# Nanobody mutations against ribonuclease P subunit p20

The target is protein subunit p20 of ribonuclease P, a tRNA-processing enzyme, from Anaeramoeba; the sequence may represent a single domain. The site spans a helical face and the strands beside it. Structures and binding outcomes here are all computed, not measured.

Target sequence: MNLSNYNFVKRVPVHPKSNKNDIYVCSKNSINSLMKRAIKLFDSGVFQIKIHALGYSINKAIEFALLLQEKYLNNLEVSPTTSSEELFDEYQPIEDGLEPISQTRVNSSIHILITRKKD

Starting nanobody: QVQLQESGGGLVQTGGSLRLSCKASGRTSGIILMAWSRQAPGKQREFVASIIWKDGDTYYSGSVKGRFTVSRDNAKETVYLQMNDLKPEDSAVYYCAALATVTIGGFTRLALYWGRGTQVTVSS

Computed backbone of the complex, before any changes:
């Protein structure tokens, strides 16, 4: 498929943050920034967070979870699940006369529930 | 505990191919993904490829994409790394890794297991 005459409009699932305890990992996040965010949540009294990542970001999410587990030693419960996601890529024509294009693909996701144990 | 044993390393000429194997044994039911990493002398260990255990989906570093293929044999609990079009910069010790969930005293956590590594040397 030649997409040179199209602009990419959106990809799904670009997931807006639903609450502060859900951390969505993407390519732009540094591990250091993710760690600071999680530490701040735990310091504020939050006892449970959930890490979400899709596709290539799964590796970063795993690294993040492992570093958290190391930092808190035996005080975190870490429970990952994986699933498959159906994604849509939308393309709008640059010029009139072409139909919009949607492409469907499947990608893996990981969801890591992290629960802080009380001392 | 999960034990990982790599095999298939060796000496190969530029442009050649090798196939690495990693057999997982022990308590393998908790494995959620397996991966290959490599470390050249004087460099940090770097990610090469991974495979998600549940759905078989694969991910590659940019330096190997299109040349390397990771796959699995579910019946043998074995992961493979097919390496084609090898270059001198691919020379490294290649490590297999498994990420698993483990339960200790009713307490779930992640465990990352590493193999001993296998040397791949690509000559000019």
């Amino acid at each position: 498929m030649n997409l040179s005459n199209y602009n990419f409009v959106k990809r799904v699932p670009v997931h807006p943050k639903s609450n502060k305890n859900d951390i969505y990992v993407c390519s732009k996040n540094s591990i250091n920034s993710l760690m600071k965010r999680a530490i701040k949540l735990f310091d504020s009294g939050v006892f449970q967070i959930k890490i979400h990542a899709l596709g290539y970001s799964i590796n970063k999410a795993i690294e993040f979870a492992l570093l958290l587990q190391e930092k808190y030693l035996n005080n975190l419960e870490v429970s990952p699940t994986t699933s498959s996601e159906e994604l849509f890529d939308e393309y709008q024509p640059i010029e009139d006369g072409l139909e919009p294009i949607s492409q469907t693909r499947v990608n893996s996701s990981i969801h890591i529930l992290i629960t802080r144990k009380k001392d | 505990q999960v034990q990982l044993q790599e095999s298939g390393g060796g000496l190969v000429q530029t442009g050649g191919s090798l196939r690495l194997s990693c057999k997982a044994s022990g308590r393998t039911s908790g494995i959620i993904l397996m991966a290959w990493s490599r470390q050249a002398p004087g460099k940090q260990r770097e990610f090469v490829a991974s495979i998600i255990w549940k759905d078989g989906d694969t991910y590659y570093s940019g330096s190997v994409k299109g040349r390397f293929t990771v796959s699995r044999d579910n019946a043998k609990e074995t992961v493979y790394l097919q390496m084609n079009d090898l270059k001198p910069e691919d020379s490294a010790v290649y490590y297999c890794a498994a990420l698993a969930t483990v339960t200790i005293g009713g307490f779930t956590r992640l465990a990352l297991y590493w193999g001993r590594g296998t040397q791949v040397t690509v000559s000019s």

Numbering is sequential along each chain, without an antibody scheme. The nanobody's CDR2 meets the target around G55–I58, T82–S84 and N107–S108, while CDR3 lies against I62–Q69 and L76–P80. Each mutant is compared with the parent, the best design so far, and mutations are always in the binder.

## L110→F

L110→F ranks level with the parent. This CDR3 leucine rests on target L66, V78 and P80, with a backbone hydrogen bond to Q69. Phenylalanine preserves these contacts and reaches A65 and I112, so the hydrophobic patch appears to accept a ring without rewarding it.

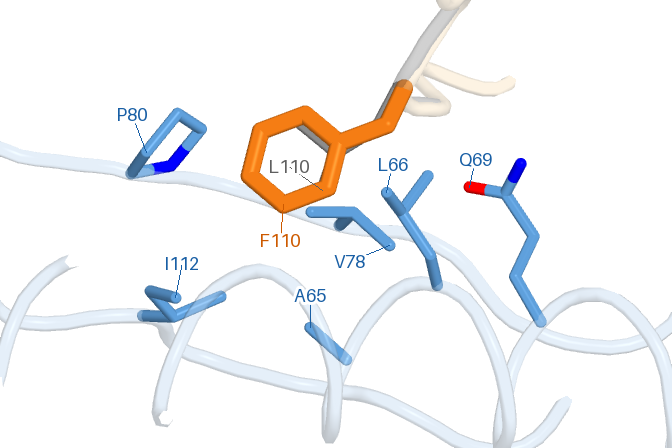
L110→F near target L66, V78 and P80, with the old side chain gray, the new one orange and target residues blue. Throughout, dashed lines are the polar contacts of just the one model drawn; the discussion ignores those that don't recur across predictions.

## L33→I and L112→V

Together, L33→I in CDR1 and L112→V in CDR3 leave the ranking about the same. The β-branched replacements still touch target I62 and L66, respectively. Elsewhere, binder D55 loses its hydrogen bond to target S84, and binder Y59 its bond to the target S108 backbone.

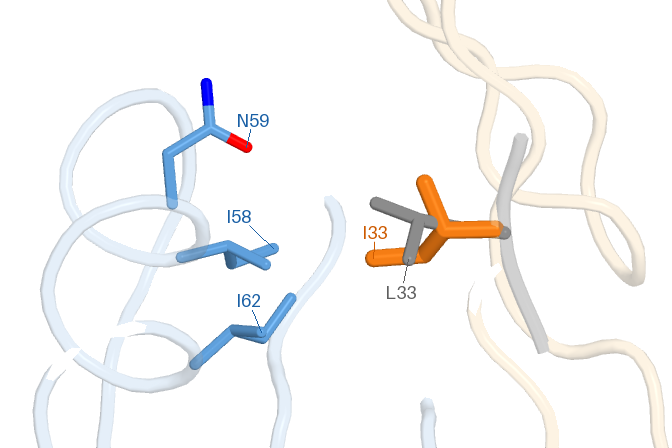
L33→I beside target I58, N59 and I62.

## T108→N

T108→N makes no appreciable difference. Asparagine trades threonine's packing on target E77 for a hydrogen bond to S79. The CDR3 backbone still pairs with target V78, which may matter more than the side chain.

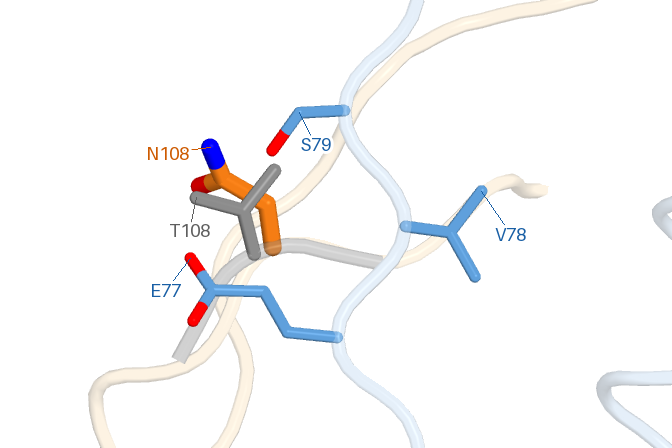
T108→N beside target E77, V78 and S79.

## F107→R

The F107→R mutant ranks alongside the parent. In CDR3, phenylalanine lies against target L76, E77 and K117; arginine keeps the K117 contact and hydrogen-bonds to the N74 backbone. Binder R109 switches its bond from target N74 to the L73 backbone. An aromatic ring seems dispensable here.

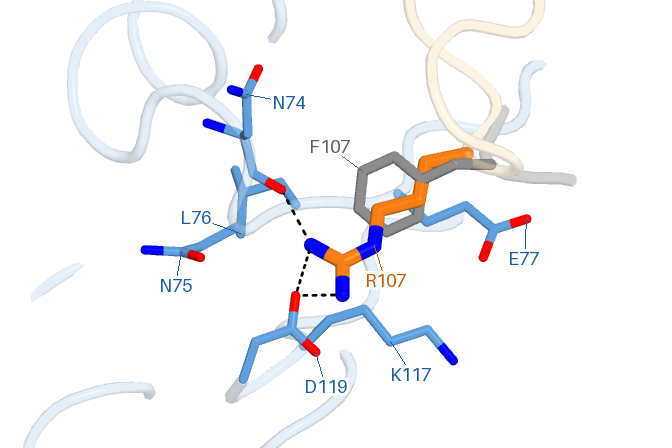
F107→R near target N74, L76, E77 and K117.

## Y59→N and T108→K

With Y59→N and T108→K, the ranking holds steady. The CDR2 tyrosine covers target G55 and Y56 and hydrogen-bonds to N107 and the S108 backbone. The smaller asparagine touches G55 and bonds to the Y56 backbone instead. Lysine retains the E77 and V78 contacts and adds a backbone-mediated bond to E77.

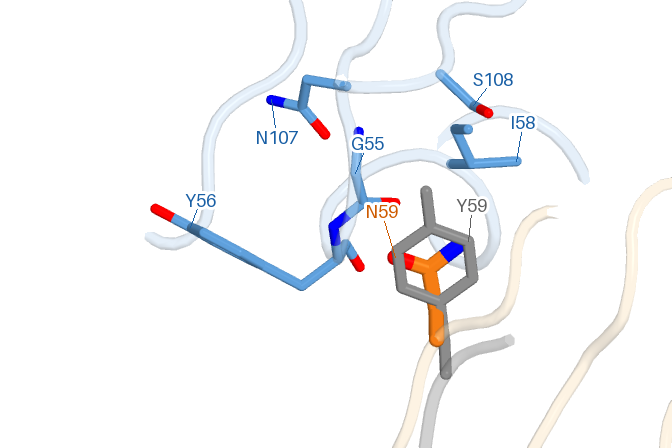
Y59→N near target G55, Y56, N107 and S108.

## I52→S

I52→S ranks far lower. The CDR2 isoleucine sits against target I58 and T82, whereas the small, polar serine only grazes T82. Binder K54 also loses its hydrogen bond to the target T82 backbone, and D55 its bonds to target S84 and S108. Nonpolar bulk at 52 probably steadies the loop for these neighbours.

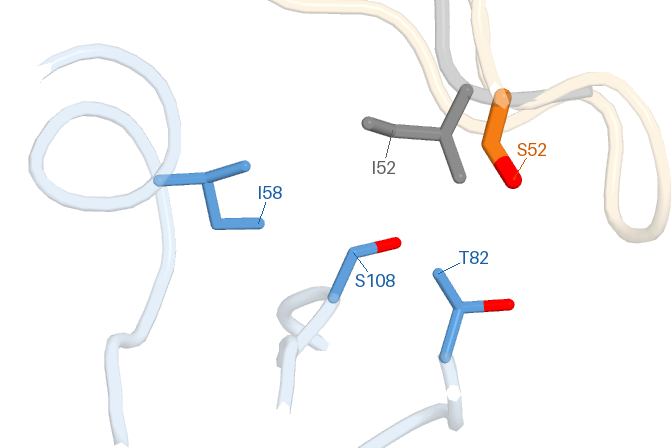
I52→S near target I58, T82 and S108.

## D55→T

D55→T ranks higher and becomes the parent. In CDR2, aspartate hydrogen-bonds to target S84 and S108. Threonine keeps the S108 bond and packs against S83, while binder R109 gains a bond to the target L73 backbone. A neutral side chain may be easier to bury among these serines than a carboxylate.

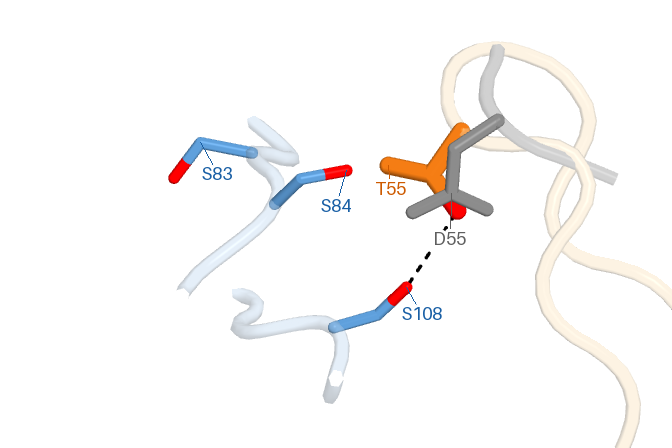
D55→T beside target S83, S84 and S108.

## D57→E and Y59→D

Combining D57→E with Y59→D lowers the ranking. Glutamate preserves this CDR2 aspartate's packing and hydrogen bonds with target S108, but D59 forfeits the tyrosine's contacts and merely brushes target Y56 and N59. Binder S50 gains a bond to target N59, while binder L33, F47 and K54 lose their contacts with target I62, N59 and T82, respectively. A short, charged residue at 59 is a plausible cause, though neither mutation is tested alone.

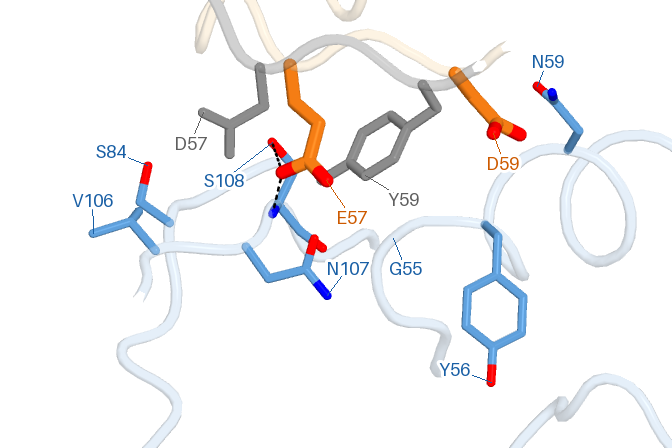
D57→E and Y59→D near target G55, Y56, N107 and S108.

## T108→N with T55 in place

On the T55 parent, T108→N ranks neither higher nor lower. Asparagine maintains the backbone pairing with target V78 and exchanges packing on that residue for a hydrogen bond to S79, apparently an even trade.

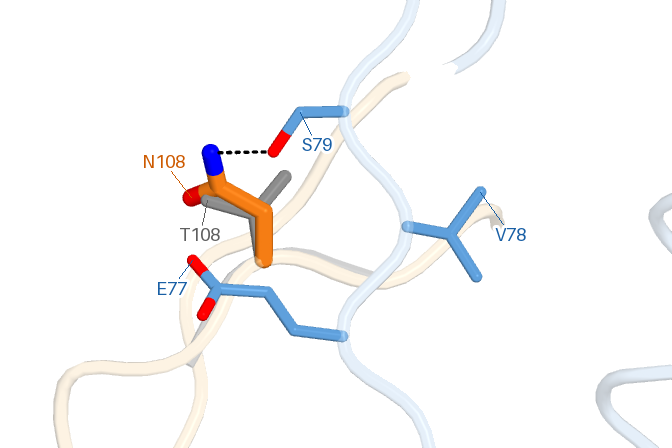
T108→N alongside target E77, V78 and S79.

## I52→L and Y59→L

The I52→L and Y59→L mutant roughly matches the parent. L52 touches target T82 but not I58, and L59 retains only the G55 contact. Binder D57 gains a hydrogen bond to target S84, while binder L33, K54 and T55 lose interactions with target I62, T82 and S108, respectively. The contacts do not explain why these losses cost so little.

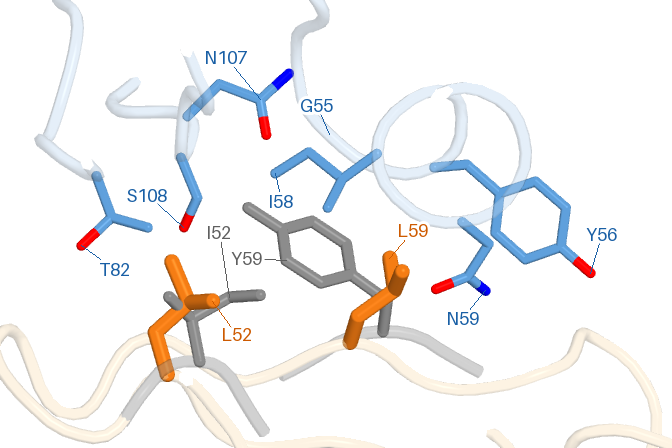
I52→L and Y59→L near target G55, Y56, I58 and T82.

## F107→L and T108→N

Pairing F107→L with T108→N barely moves the ranking. Leucine inherits the ring's contacts with target E77 and K117 and adds N74. Asparagine keeps the V78 backbone pairing and gains a backbone-mediated bond to E77, while binder L99 leaves target L66. This stretch of CDR3 appears permissive.

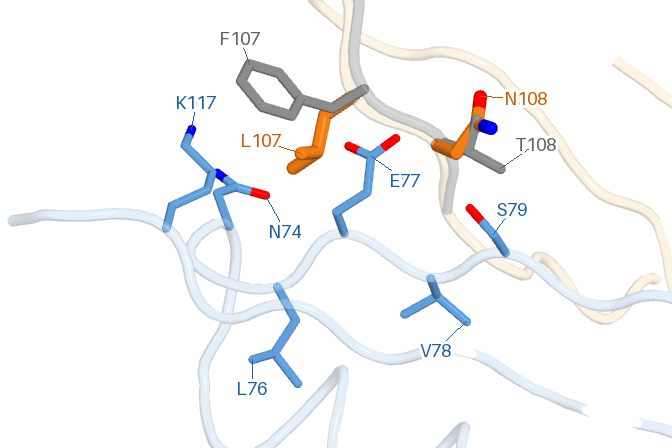
F107→L and T108→N near target N74, E77, V78 and K117.

## D57→T and L110→D

D57→T with L110→D ranks much lower, and no reliable binding arrangement is predicted. The mutations remove the aspartate bonded to target S108 and put a charge where leucine meets target L66, V78 and P80. Burying a carboxylate there should be costly, but the effects cannot be separated.

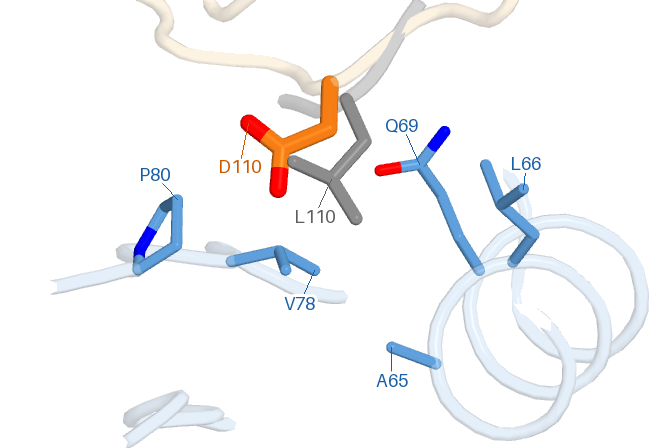
L110→D laid onto the earlier design's pose, near target L66, V78 and P80.

## I52→V

I52→V ranks on a par with the parent. Valine still touches target T82 but loses I58, and binder L33 slips off target I62. Since serine fares so much worse, nonpolar bulk at 52 seems more important than reaching I58.

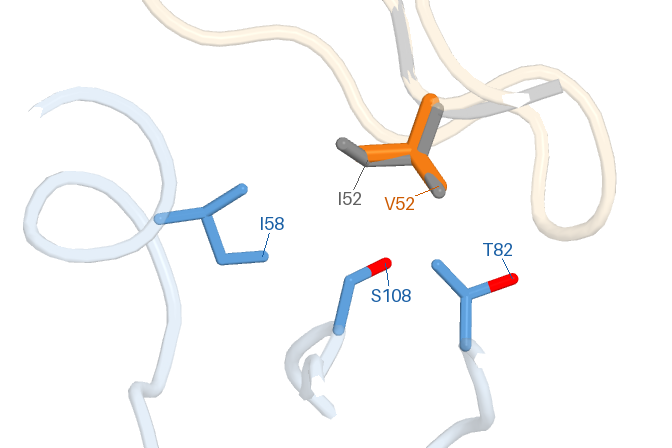
I52→V near target I58, T82 and S108.

## L99→V and T108→N

The mutant carrying L99→V and T108→N ranks higher, and both mutations pass into the new parent. In CDR3, valine keeps leucine's contact with target I62 but releases L66. Asparagine pairs with the target V78 backbone and bonds to S79, while binder R109 loses its bond to the target L73 backbone. T108→N alone is neutral on the same parent, which points to valine or the combination; the contacts offer no clear reason.

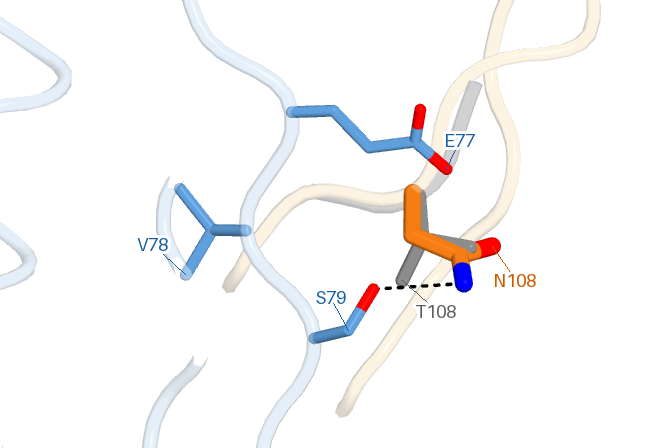
T108→N next to target E77, V78 and S79.

## I52→R and L110→I

Introducing I52→R and L110→I drops the ranking sharply and leaves the nanobody's placement uncertain. Arginine brings a long, charged chain where isoleucine fits against target I58, T82 and S108. Isoleucine at 110 remains hydrophobic, but its branching may suit target L66, V78 and P80 poorly. Either or both could be responsible.

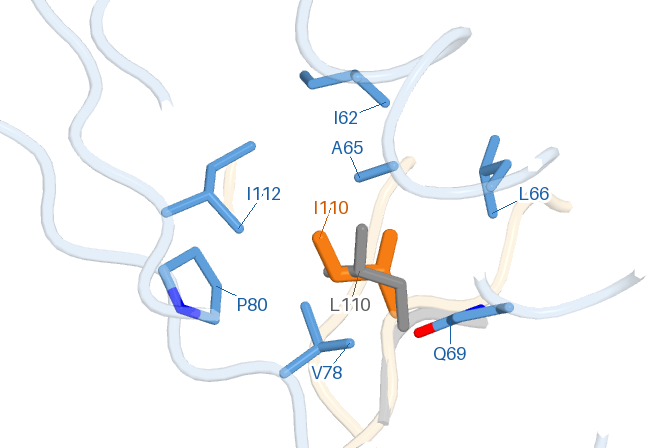
L110→I near target L66, Q69, V78 and P80.

## K54→D and F107→L

K54→D with F107→L leaves the ranking essentially unchanged. The CDR2 lysine hydrogen-bonds to the target T82 backbone, and aspartate still bonds to that residue despite the reversed charge. Leucine keeps the contact with target K117 but loses E77, again suggesting a tolerant position.

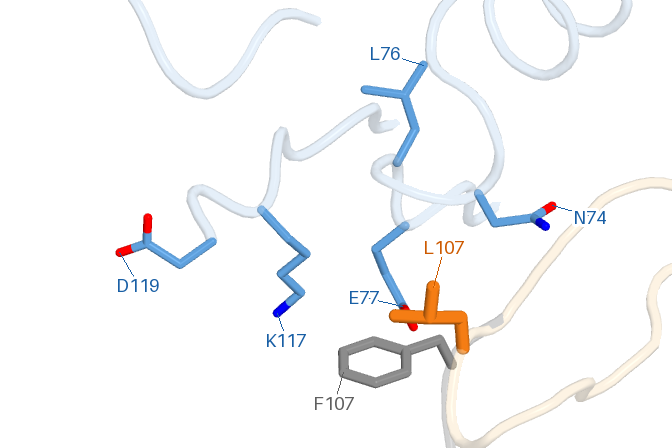
F107→L near target L76, E77 and K117.

## R109→Y and L110→P

R109→Y with L110→P ranks far below the parent, with no dependable model of the complex. The CDR3 arginine had packed against target Q69 and hydrogen-bonded to N74. Proline lacks an amide hydrogen and restricts the backbone, so it could disturb both the bond to target Q69 and the hydrophobic packing at 110. Its effect is not isolated from tyrosine's.

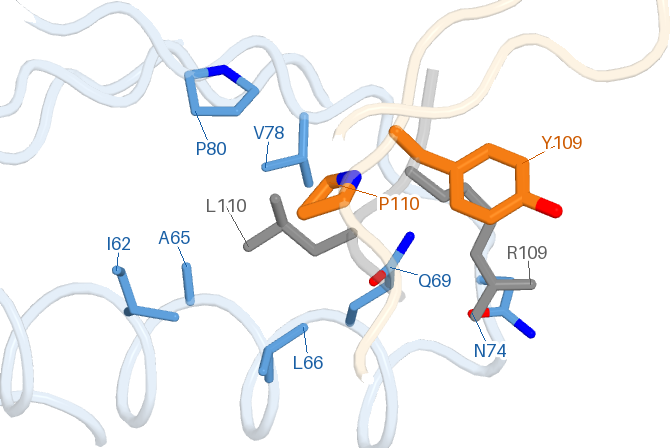
R109→Y and L110→P near target L66, Q69, N74 and V78.

## The resulting design

The best design carries D55→T, L99→V and T108→N. It ranks higher than the start, and its interface is predicted with confidence.

Final sequence: QVQLQESGGGLVQTGGSLRLSCKASGRTSGIILMAWSRQAPGKQREFVASIIWKTGDTYYSGSVKGRFTVSRDNAKETVYLQMNDLKPEDSAVYYCAAVATVTIGGFNRLALYWGRGTQVTVSS

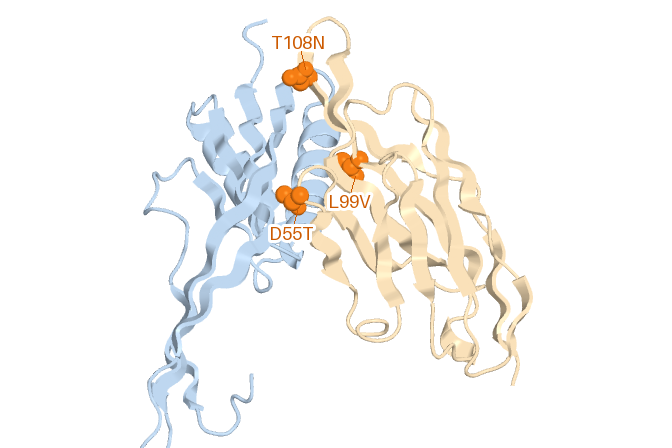
The final complex, with the target pale blue, the binder pale orange and side chains that differ from the start as orange spheres.

## What the target wants from a binder

In CDR2, the predictions favor an aliphatic residue at binder 52 against target T82, with isoleucine also reaching I58. They prefer threonine to aspartate at 55, beside target S83 and S108. D57 and Y59 complete this polar network, although mutants with asparagine or leucine at 59 hold their rank.

In CDR3, they favor leucine or phenylalanine at binder 110 on target L66, V78 and P80, with the backbone at 108 paired to target V78. Valine at 99, against target I62, is favored in combination with N108. Side chains at binder 54, 107 and 108 appear more flexible in their requirements.

The clearest substitution to avoid is serine at 52. Arginine at 52, aspartate at 59, and aspartate, isoleucine or proline at 110 also warrant caution, though each ranks lower only as part of a double mutant.